# Mutating a nanobody against a CoA-binding protein

The target was a CoA-binding protein from a Candidatus Aminicenantes bacterium.

Target sequence: MVTPEIREALEILKKARTLAVVGATPHQEKYGYKILEALQAAGYQVLPVNPKYDAIAGVTCFPSLQALPLKPEIVVTVVPPEVTARIVDECSQLGLPVIWMQPGSWSEEIVARARDYGLKVVHDLCLLFSLKNLNFPDPSF

Starting nanobody, numbered sequentially along the chain: QVQLQESGGGLVQAGGSLRLSCAASGSIISDDPVGWYRQAPGKQREFVAISKKKRTYYAGSVKGRFTISRDNAKNTVYLQMNSLEPEDTAVYYCNVHRGYIQYWGQGTQVTVSA

Modelled complex:
């Protein structure tokens, strides 16, 4: 049974078209690649963000959220918590309202700070799992 | 820690050219992305140009007119701005990355008169 917070997160994901993936990587064994691939396969426009790479799987990779050519509706973090903390500040500064923090990418302090800024935070739900369950959420919503 | 200072702004007539400089107080690592952004009055800061290890990227509105470059020996990033238009009027900011940490300069004003 999904919680109201999980149901809201799934609705946000279902309605979104453009996501940024901070921590995207060409290394196929890492979640930064798997998330990018899964979102692309699901038909999302994905903006990879990683200052280390020029391109990932033929898609332009941007060094930062500030460099993106459009505003993503969801910012996904697949980076260490200390990097996520900086991304939280950037989301607030850039008016990016939704941050989706993958397992290992957050702490309670970081989540609290993001919520204090007024950001919508998803932090206890894996994005890959959410994509598999997107079309038929639990009717009890 | 990196501190950045832009210079080279000023008033120029449409069609003219300016070269902006961004001096860094710390070492610029040759692989780190460096870039230029601008903010016009009443607007959000927008991307202008970025230089990464093997590639440069430009906003569509400046492509073909602006050129980003760097001189690692002088620890300096440049923006050559040609064929300036009044719509290019803004405060221009230099940006340097060190991993996911970003350093910003104070900005330099560019004003393009009709």
């Amino acid at each position: 049974m999904v919680t109201p917070e999980i149901r809201e997160a799934l609705e946000i994901l279902k309605k979104a078209r453009t996501l940024a993936v901070v921590g995207a990587t060409p290394h196929q064994e890492k979640y930064g690649y798997k998330i990018l691939e899964a979102l692309q396969a699901a038909g999302y426009q994905v903006l990879p963000v990683n200052p280390k790479y020029d391109a990932i799987a033929g898609v332009t990779c941007f060094p930062s959220l500030q460099a993106l050519p459009l505003k993503p509706e969801i910012v996904v973090t697949v980076v260490p918590p200390e990097v996520t903390a900086r991304i939280v500040d950037e989301c607030s500064q850039l008016g990016l309202p939704v941050i989706w923090m993958q397992p290992g990418s957050w702490s309670e302090e970081i989540v609290a700070r993001a919520r204090d800024y007024g950001l919508k935070v998803v932090h206890d739900l894996c994005l890959l799992f959410s994509l598999k369950n997107l079309n038929f959420p639990d009717p009890s919503f | 820690q990196v501190q950045l200072q832009e210079s080279g702004g000023g008033l120029v007539q449409a069609g003219g050219s300016l070269r902006l400089s961004c001096a860094a107080s710390g070492s610029i690592i040759s692989d780190d992305p460096v870039g230029w952004y601008r903010q016009a009055p009443g607007k959000q800061r927008e991307f202008v140009a970025i230089s990464k290890k093997k590639r440069t990227y430009y906003a569509g509105s400046v492509k073909g007119r602006f050129t980003i470059s760097r001189d690692n020996a002088k620890n300096t990033v440049y923006l050559q701005m040609n064929s300036l238009e009044p719509e290019d009027t803004a405060v221009y900011y230099c940006n340097v990355h060190r991993g996911y940490i970003q350093y910003w300069g104070q900005g330099t004003q560019v004003t393009v008169s009709a």

All structures and effects described here were computed, and none was measured by experiment.

## Y100F/Q102R

In the binder's CDR3, Tyr100 lay against the target's Val22, Asn50, Pro51, Val79 and Val83 and hydrogen-bonded to its Gly23 backbone. The binder's Gln102 hydrogen-bonded to the target's Gln66 and Glu90. With Y100F/Q102R, predicted affinity worsened. The variant had no reliable docked arrangement, and the two effects could not be separated.

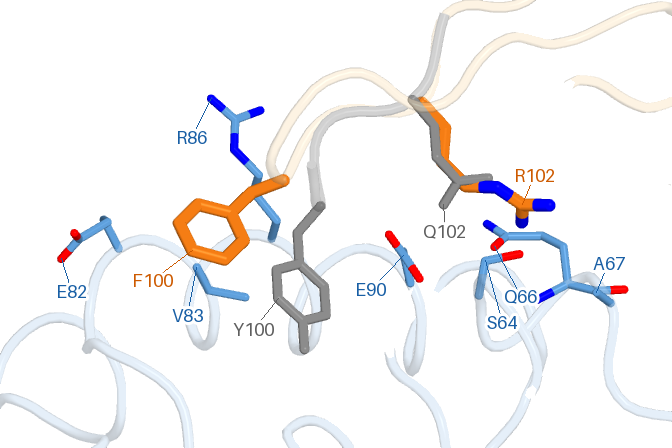
Y100F/Q102R overlaid on the earlier pose, with old side chains gray, new ones orange and target residues, including Gln66, Val83 and Glu90, blue. These views use one predicted model apiece and draw its polar contacts as dashes; the text follows the consensus of the predictions, so the two can differ.

## Y100N

Y100N alone exchanged the same tyrosine for a small amide. Modelled binding suffered, and no convincing complex emerged. Asparagine was probably too short and polar for this largely hydrophobic patch.

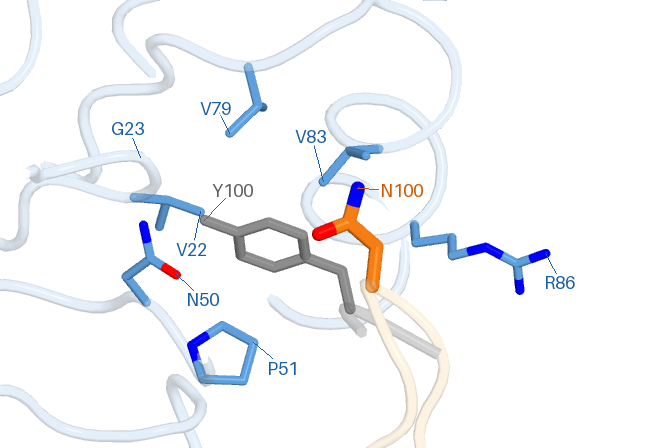
Y100N overlaid on the earlier pose, near the target's Val22, Gly23 and Val79.

## Y57D/Y100S

Tyr57, in CDR2, touched the target's Thr60 and hydrogen-bonded to its Asp54 backbone. Replacing both it and Tyr100 decreased the binder's expected affinity and left its placement uncertain. Losing either ring could have been responsible.

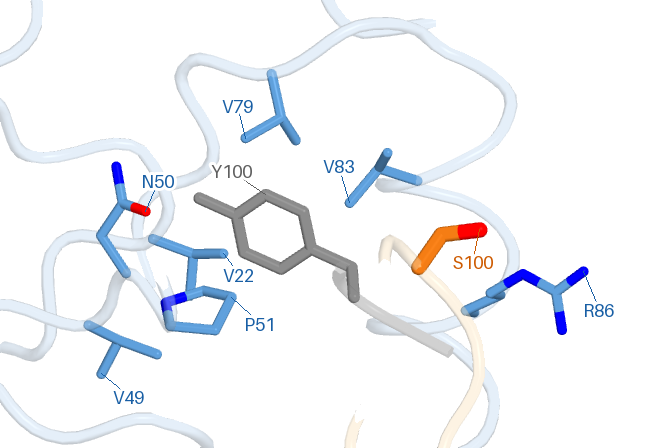
Y100S overlaid on the earlier pose, near the target's Val22, Pro51 and Val83.

## Y100M

Next, methionine took the place of the Tyr100 ring among the target's valines. Predicted affinity fell, with no dependable pose. Hydrophobicity alone seemed insufficient, perhaps because a flexible chain cannot stand in for a broad, flat ring.

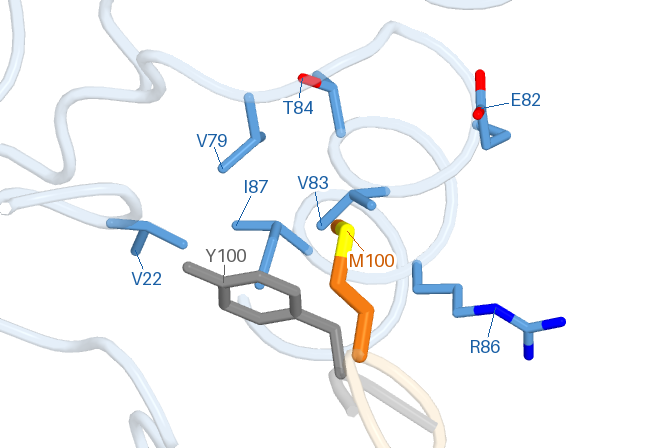
Y100M overlaid on the earlier pose, near the target's Val22, Val79 and Val83.

## H97Y/Y100M

This variant combined Y100M with a change at CDR3's His97, which rested on the target's Pro63 and Ser64. Computed binding was poorer than for the starting design, and docking remained uncertain. Since Y100M had done the same alone, little could be learned about Tyr97.

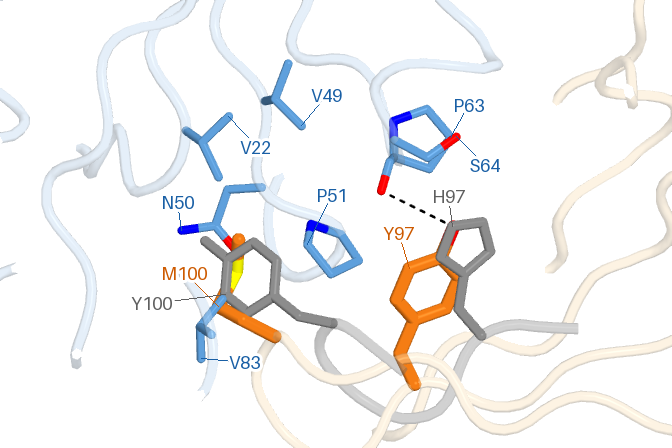
H97Y/Y100M beside the target's Pro51, Pro63 and Ser64.

## H97T

H97T put a short, branched side chain where histidine met the target's Pro63 and Ser64. The change lowered predicted affinity and gave no trustworthy complex. Threonine may have covered the proline less well than a ring did.

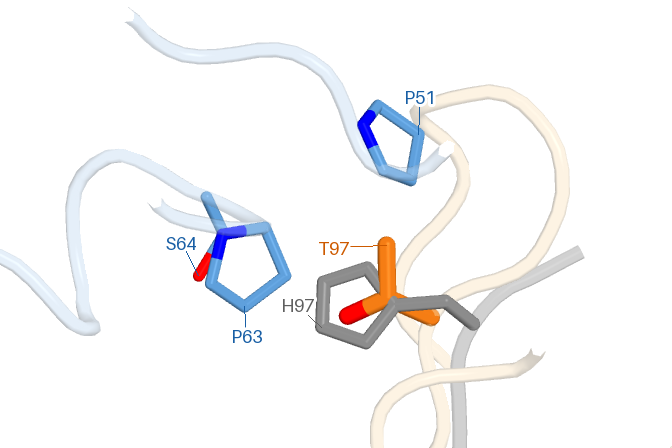
H97T beside the target's Pro51, Pro63 and Ser64.

## R55S

The binder's Arg55, in CDR2, leaned on the target's Asp54. With R55S, predicted affinity improved, and this became the best design so far.

Ser55 hydrogen-bonded to that aspartate, suggesting that a short hydroxyl side chain suited it better than a long, charged one. Nearby, the binder's Lys52 traded a hydrogen bond to the target's Tyr53 backbone for one to the Asp54 backbone, while Tyr57 lost its own bond there.

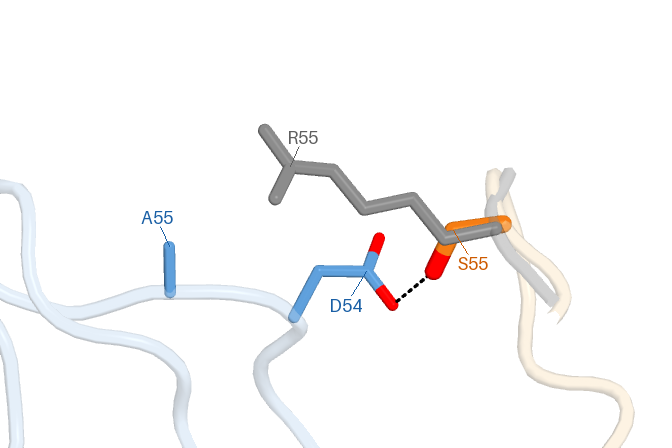
R55S beside the target's Asp54 and Ala55.

## Y57W

In the Ser55 design, Tyr57 lay against the target's Phe62. Modelled binding benefited from Y57W, which was carried forward.

Trp57 contacted the target's Thr60 and Pro63, where its larger ring plausibly buried more surface. The binder's Lys52 also gained hydrogen bonds to the target's Asn50 and Tyr53 backbones, while losing its hydrogen bond and salt bridge to Asp54.

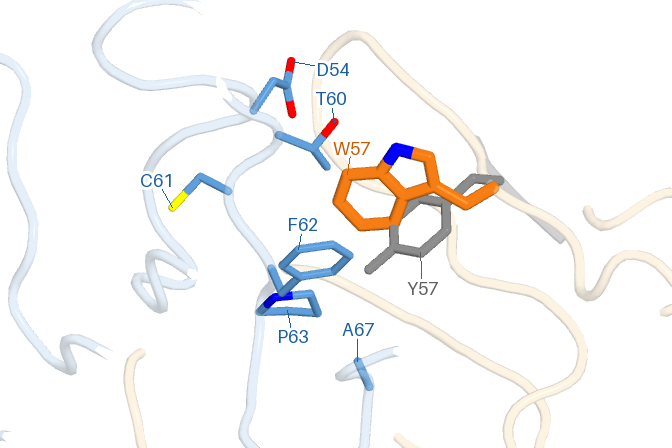
Y57W beside the target's Thr60, Phe62 and Pro63.

## S55G/W57Y

Ser55 was bonded to the target's Asp54, and Trp57 covered its Thr60 and Pro63. S55G/W57Y sharply decreased the binder's expected affinity, leaving no credible pose.

Tyr57 had already worked alongside Ser55, so glycine was the likelier cause. It offers the aspartate no side chain and may loosen the loop.

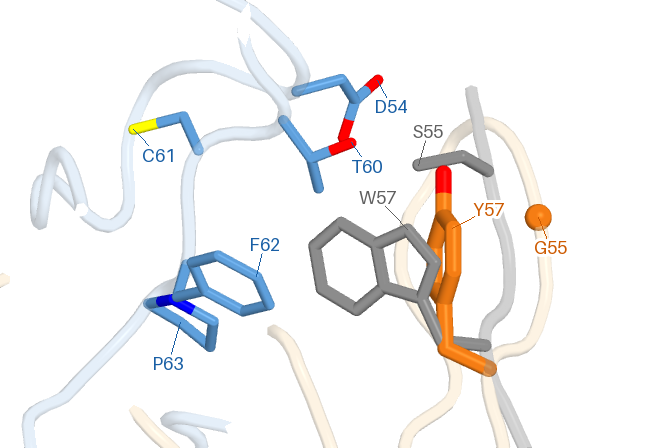
S55G/W57Y beside the target's Asp54, Thr60 and Pro63.

## Y100F

In the Ser55/Trp57 design, Tyr100 still hydrogen-bonded to the target's Gly23, and Y100F removed only its hydroxyl. Predicted affinity worsened.

Phe100 kept the other packing partners but no longer engaged Gly23, which probably explained some of the loss. In CDR2, the binder's Lys52 exchanged its bond to the target's Asn50 for a salt bridge with Asp54, and the binder's Lys54 lost a backbone hydrogen bond to that aspartate.

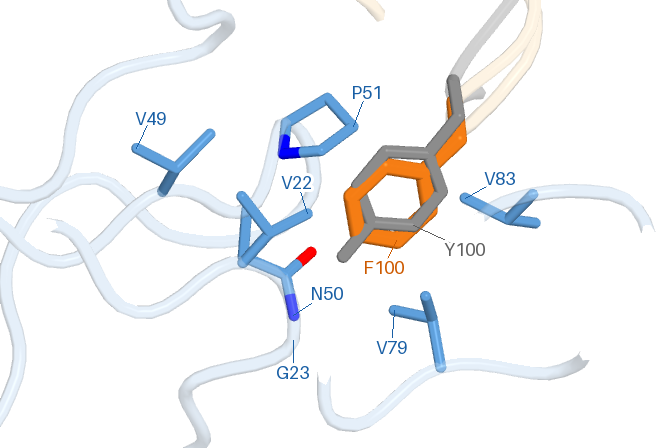
Y100F beside the target's Val22, Gly23 and Pro51.

## P33V/W57V

Pro33, in CDR1, sat against the target's Pro51 and Pro63, and Trp57 shared the contact with Pro63. When both became valine, computed binding suffered greatly and the binder could not be placed reliably. Removing two rings may have spoiled the fit around the target's prolines.

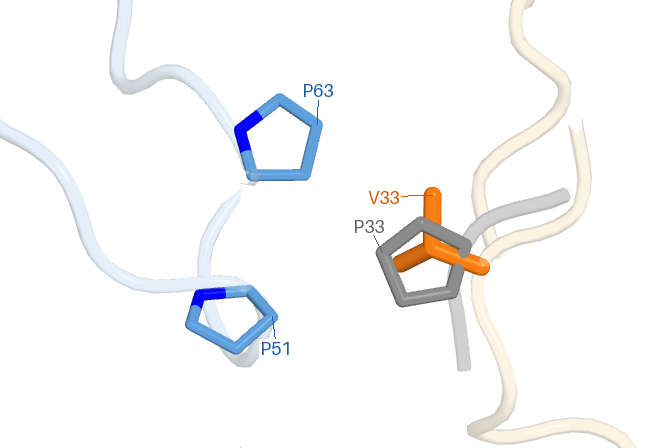
P33V beside the target's Pro51 and Pro63.

## K52L/H97L

The binder's Lys52 hydrogen-bonded to the backbones of the target's Asn50, Tyr53 and Cys61 and touched its Asp54 and Pro63. His97 also touched that proline. The double leucine change greatly reduced predicted affinity and yielded no convincing complex. Leucine may have given up those bonds without enough packing in return, but the loss of His97 could equally have been responsible.

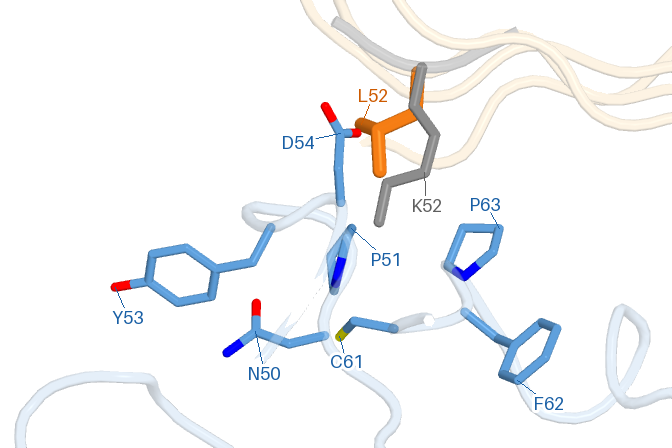
K52L overlaid on the earlier pose, near the target's Asn50, Tyr53 and Cys61.

## K54W/Q102R

The binder's Lys54 bonded through its backbone to the target's Asp54, while Gln102 bridged the target's Gln66 and Glu90. With K54W/Q102R, expected affinity dropped steeply, and docking was uncertain.

Arginine might have been expected to suit Glu90, yet both variants containing Arg102 fared poorly. It was never tried alone, so its role stayed unresolved.

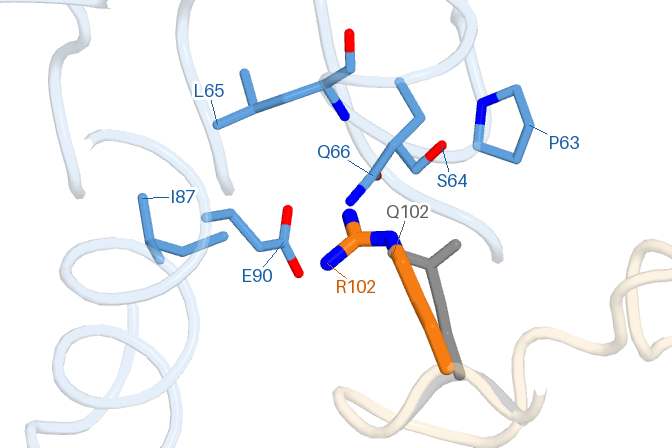
Q102R overlaid on the earlier pose, near the target's Gln66 and Glu90.

## S55T/Y100W

This variant enlarged Ser55, at the target's Asp54, and Tyr100, at its valine patch. Modelled binding improved, making this the best design so far.

Thr55 preserved the hydrogen bond and packing with Asp54. Trp100 retained the tyrosine's packing partners and lay against Gly23 instead of hydrogen-bonding to it. A larger ring may thus have made up for the hydroxyl in a way phenylalanine could not, although neither mutation was isolated.

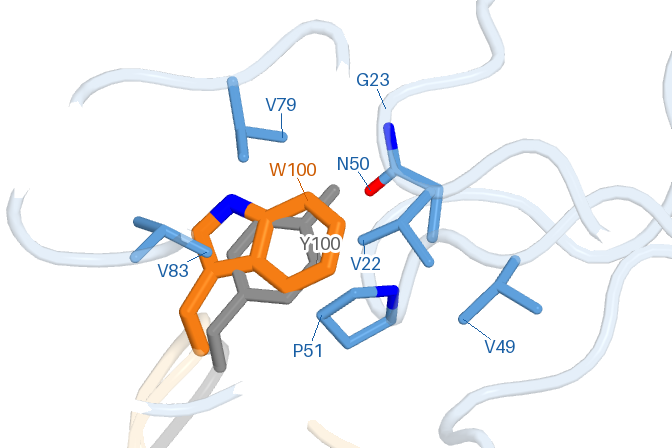
Y100W beside the target's Val22, Gly23, Pro51 and Val83.

## P33L

In the Thr55/Trp57/Trp100 design, Pro33 still met the target's Pro51 and Pro63. Changing it alone to leucine greatly decreased predicted affinity, and no dependable pose remained. Proline's compact shape or its restraint on the backbone probably mattered, which would also fit the earlier Val33 variant.

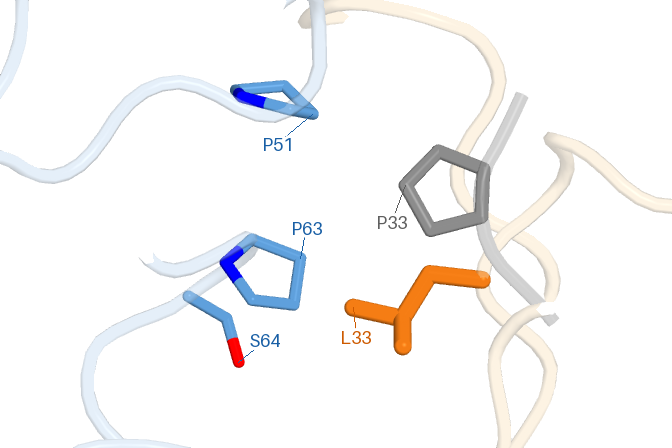
P33L beside the target's Pro51, Pro63 and Ser64.

## K52F/W57Y

The binder's Lys52 held its three bonds to the target's backbone and touched its Pro51 and Tyr53, while Trp57 rested on its Pro63. With K52F/W57Y, predicted affinity rose, and both mutations were kept.

Phe52 packed against the target's Pro51, Lys52, Tyr53, Asp54, Phe62 and Pro63. Tyr57 touched the target's Thr60 and hydrogen-bonded to its Asp54 and Cys61 backbones. The pair appeared to divide the work, with phenylalanine supplying broad packing and tyrosine taking over the bond to Cys61. This could explain why tyrosine suited position 57 here, although tryptophan had done better beside lysine.

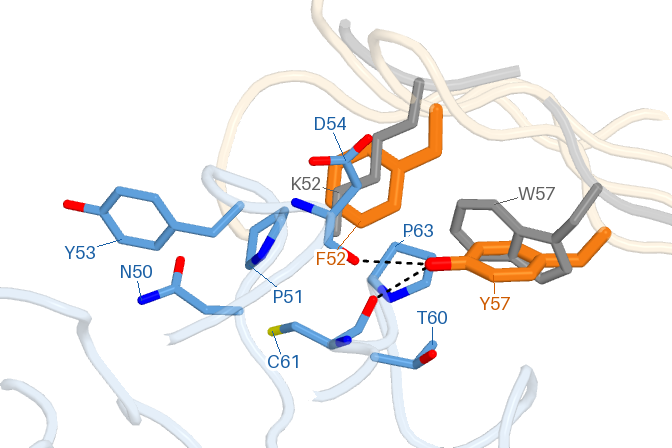
K52F/W57Y beside the target's Pro51, Tyr53, Asp54, Cys61 and Pro63.

## K53N

The binder's Lys53, in CDR2, lay along the target's Tyr53 and Asp54. Computed binding suffered badly with K53N.

Asn53 only grazed Asp54, and farther away the binder's Ile50 and Trp104 lost contact with the target's Ala67 and Gln66, respectively. Lysine's long chain, and perhaps its charge near the aspartate, may have helped keep the binder seated.

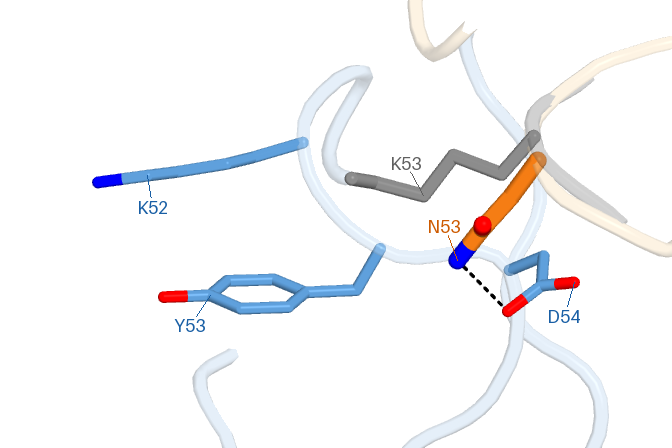
K53N beside the target's Lys52, Tyr53 and Asp54.

## The best design overall

The best design carried K52F/R55T/Y100W relative to the start, with position 57 back at tyrosine. It was predicted to bind far better than the starting nanobody, through a confidently modelled interface.

Final sequence: QVQLQESGGGLVQAGGSLRLSCAASGSIISDDPVGWYRQAPGKQREFVAISFKKTTYYAGSVKGRFTISRDNAKNTVYLQMNSLEPEDTAVYYCNVHRGWIQYWGQGTQVTVSA

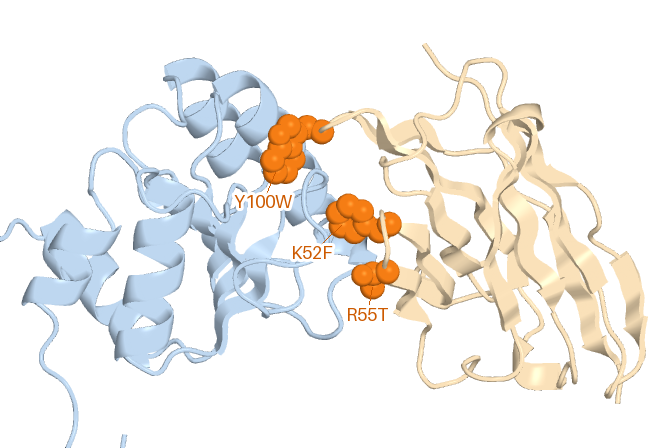
The final complex, with the target pale blue, the binder pale orange and the side chains that differ from the start as orange spheres.

## What this target wants from a binder

The predictions favored a large aromatic residue at binder position 100, covering the target's Val22, Pro51, Val79 and Val83 and reaching Gly23. Tryptophan and tyrosine both served, whereas phenylalanine did less well, as did smaller or flexible side chains.

Around the target's Asp54, they favored serine or threonine at binder position 55, a long lysine at 53, and aromatic rings at 52 and 57, with Phe52/Tyr57 the best pairing tried. Glycine at 55 and asparagine at 53 appeared best avoided.

The predictions also favored keeping the binder's Pro33 against the target's two prolines and His97 against Pro63, since even single replacements were costly. Gln102, bonded to the target's Gln66 and Glu90, seemed worth retaining too, though that evidence came only from double mutants.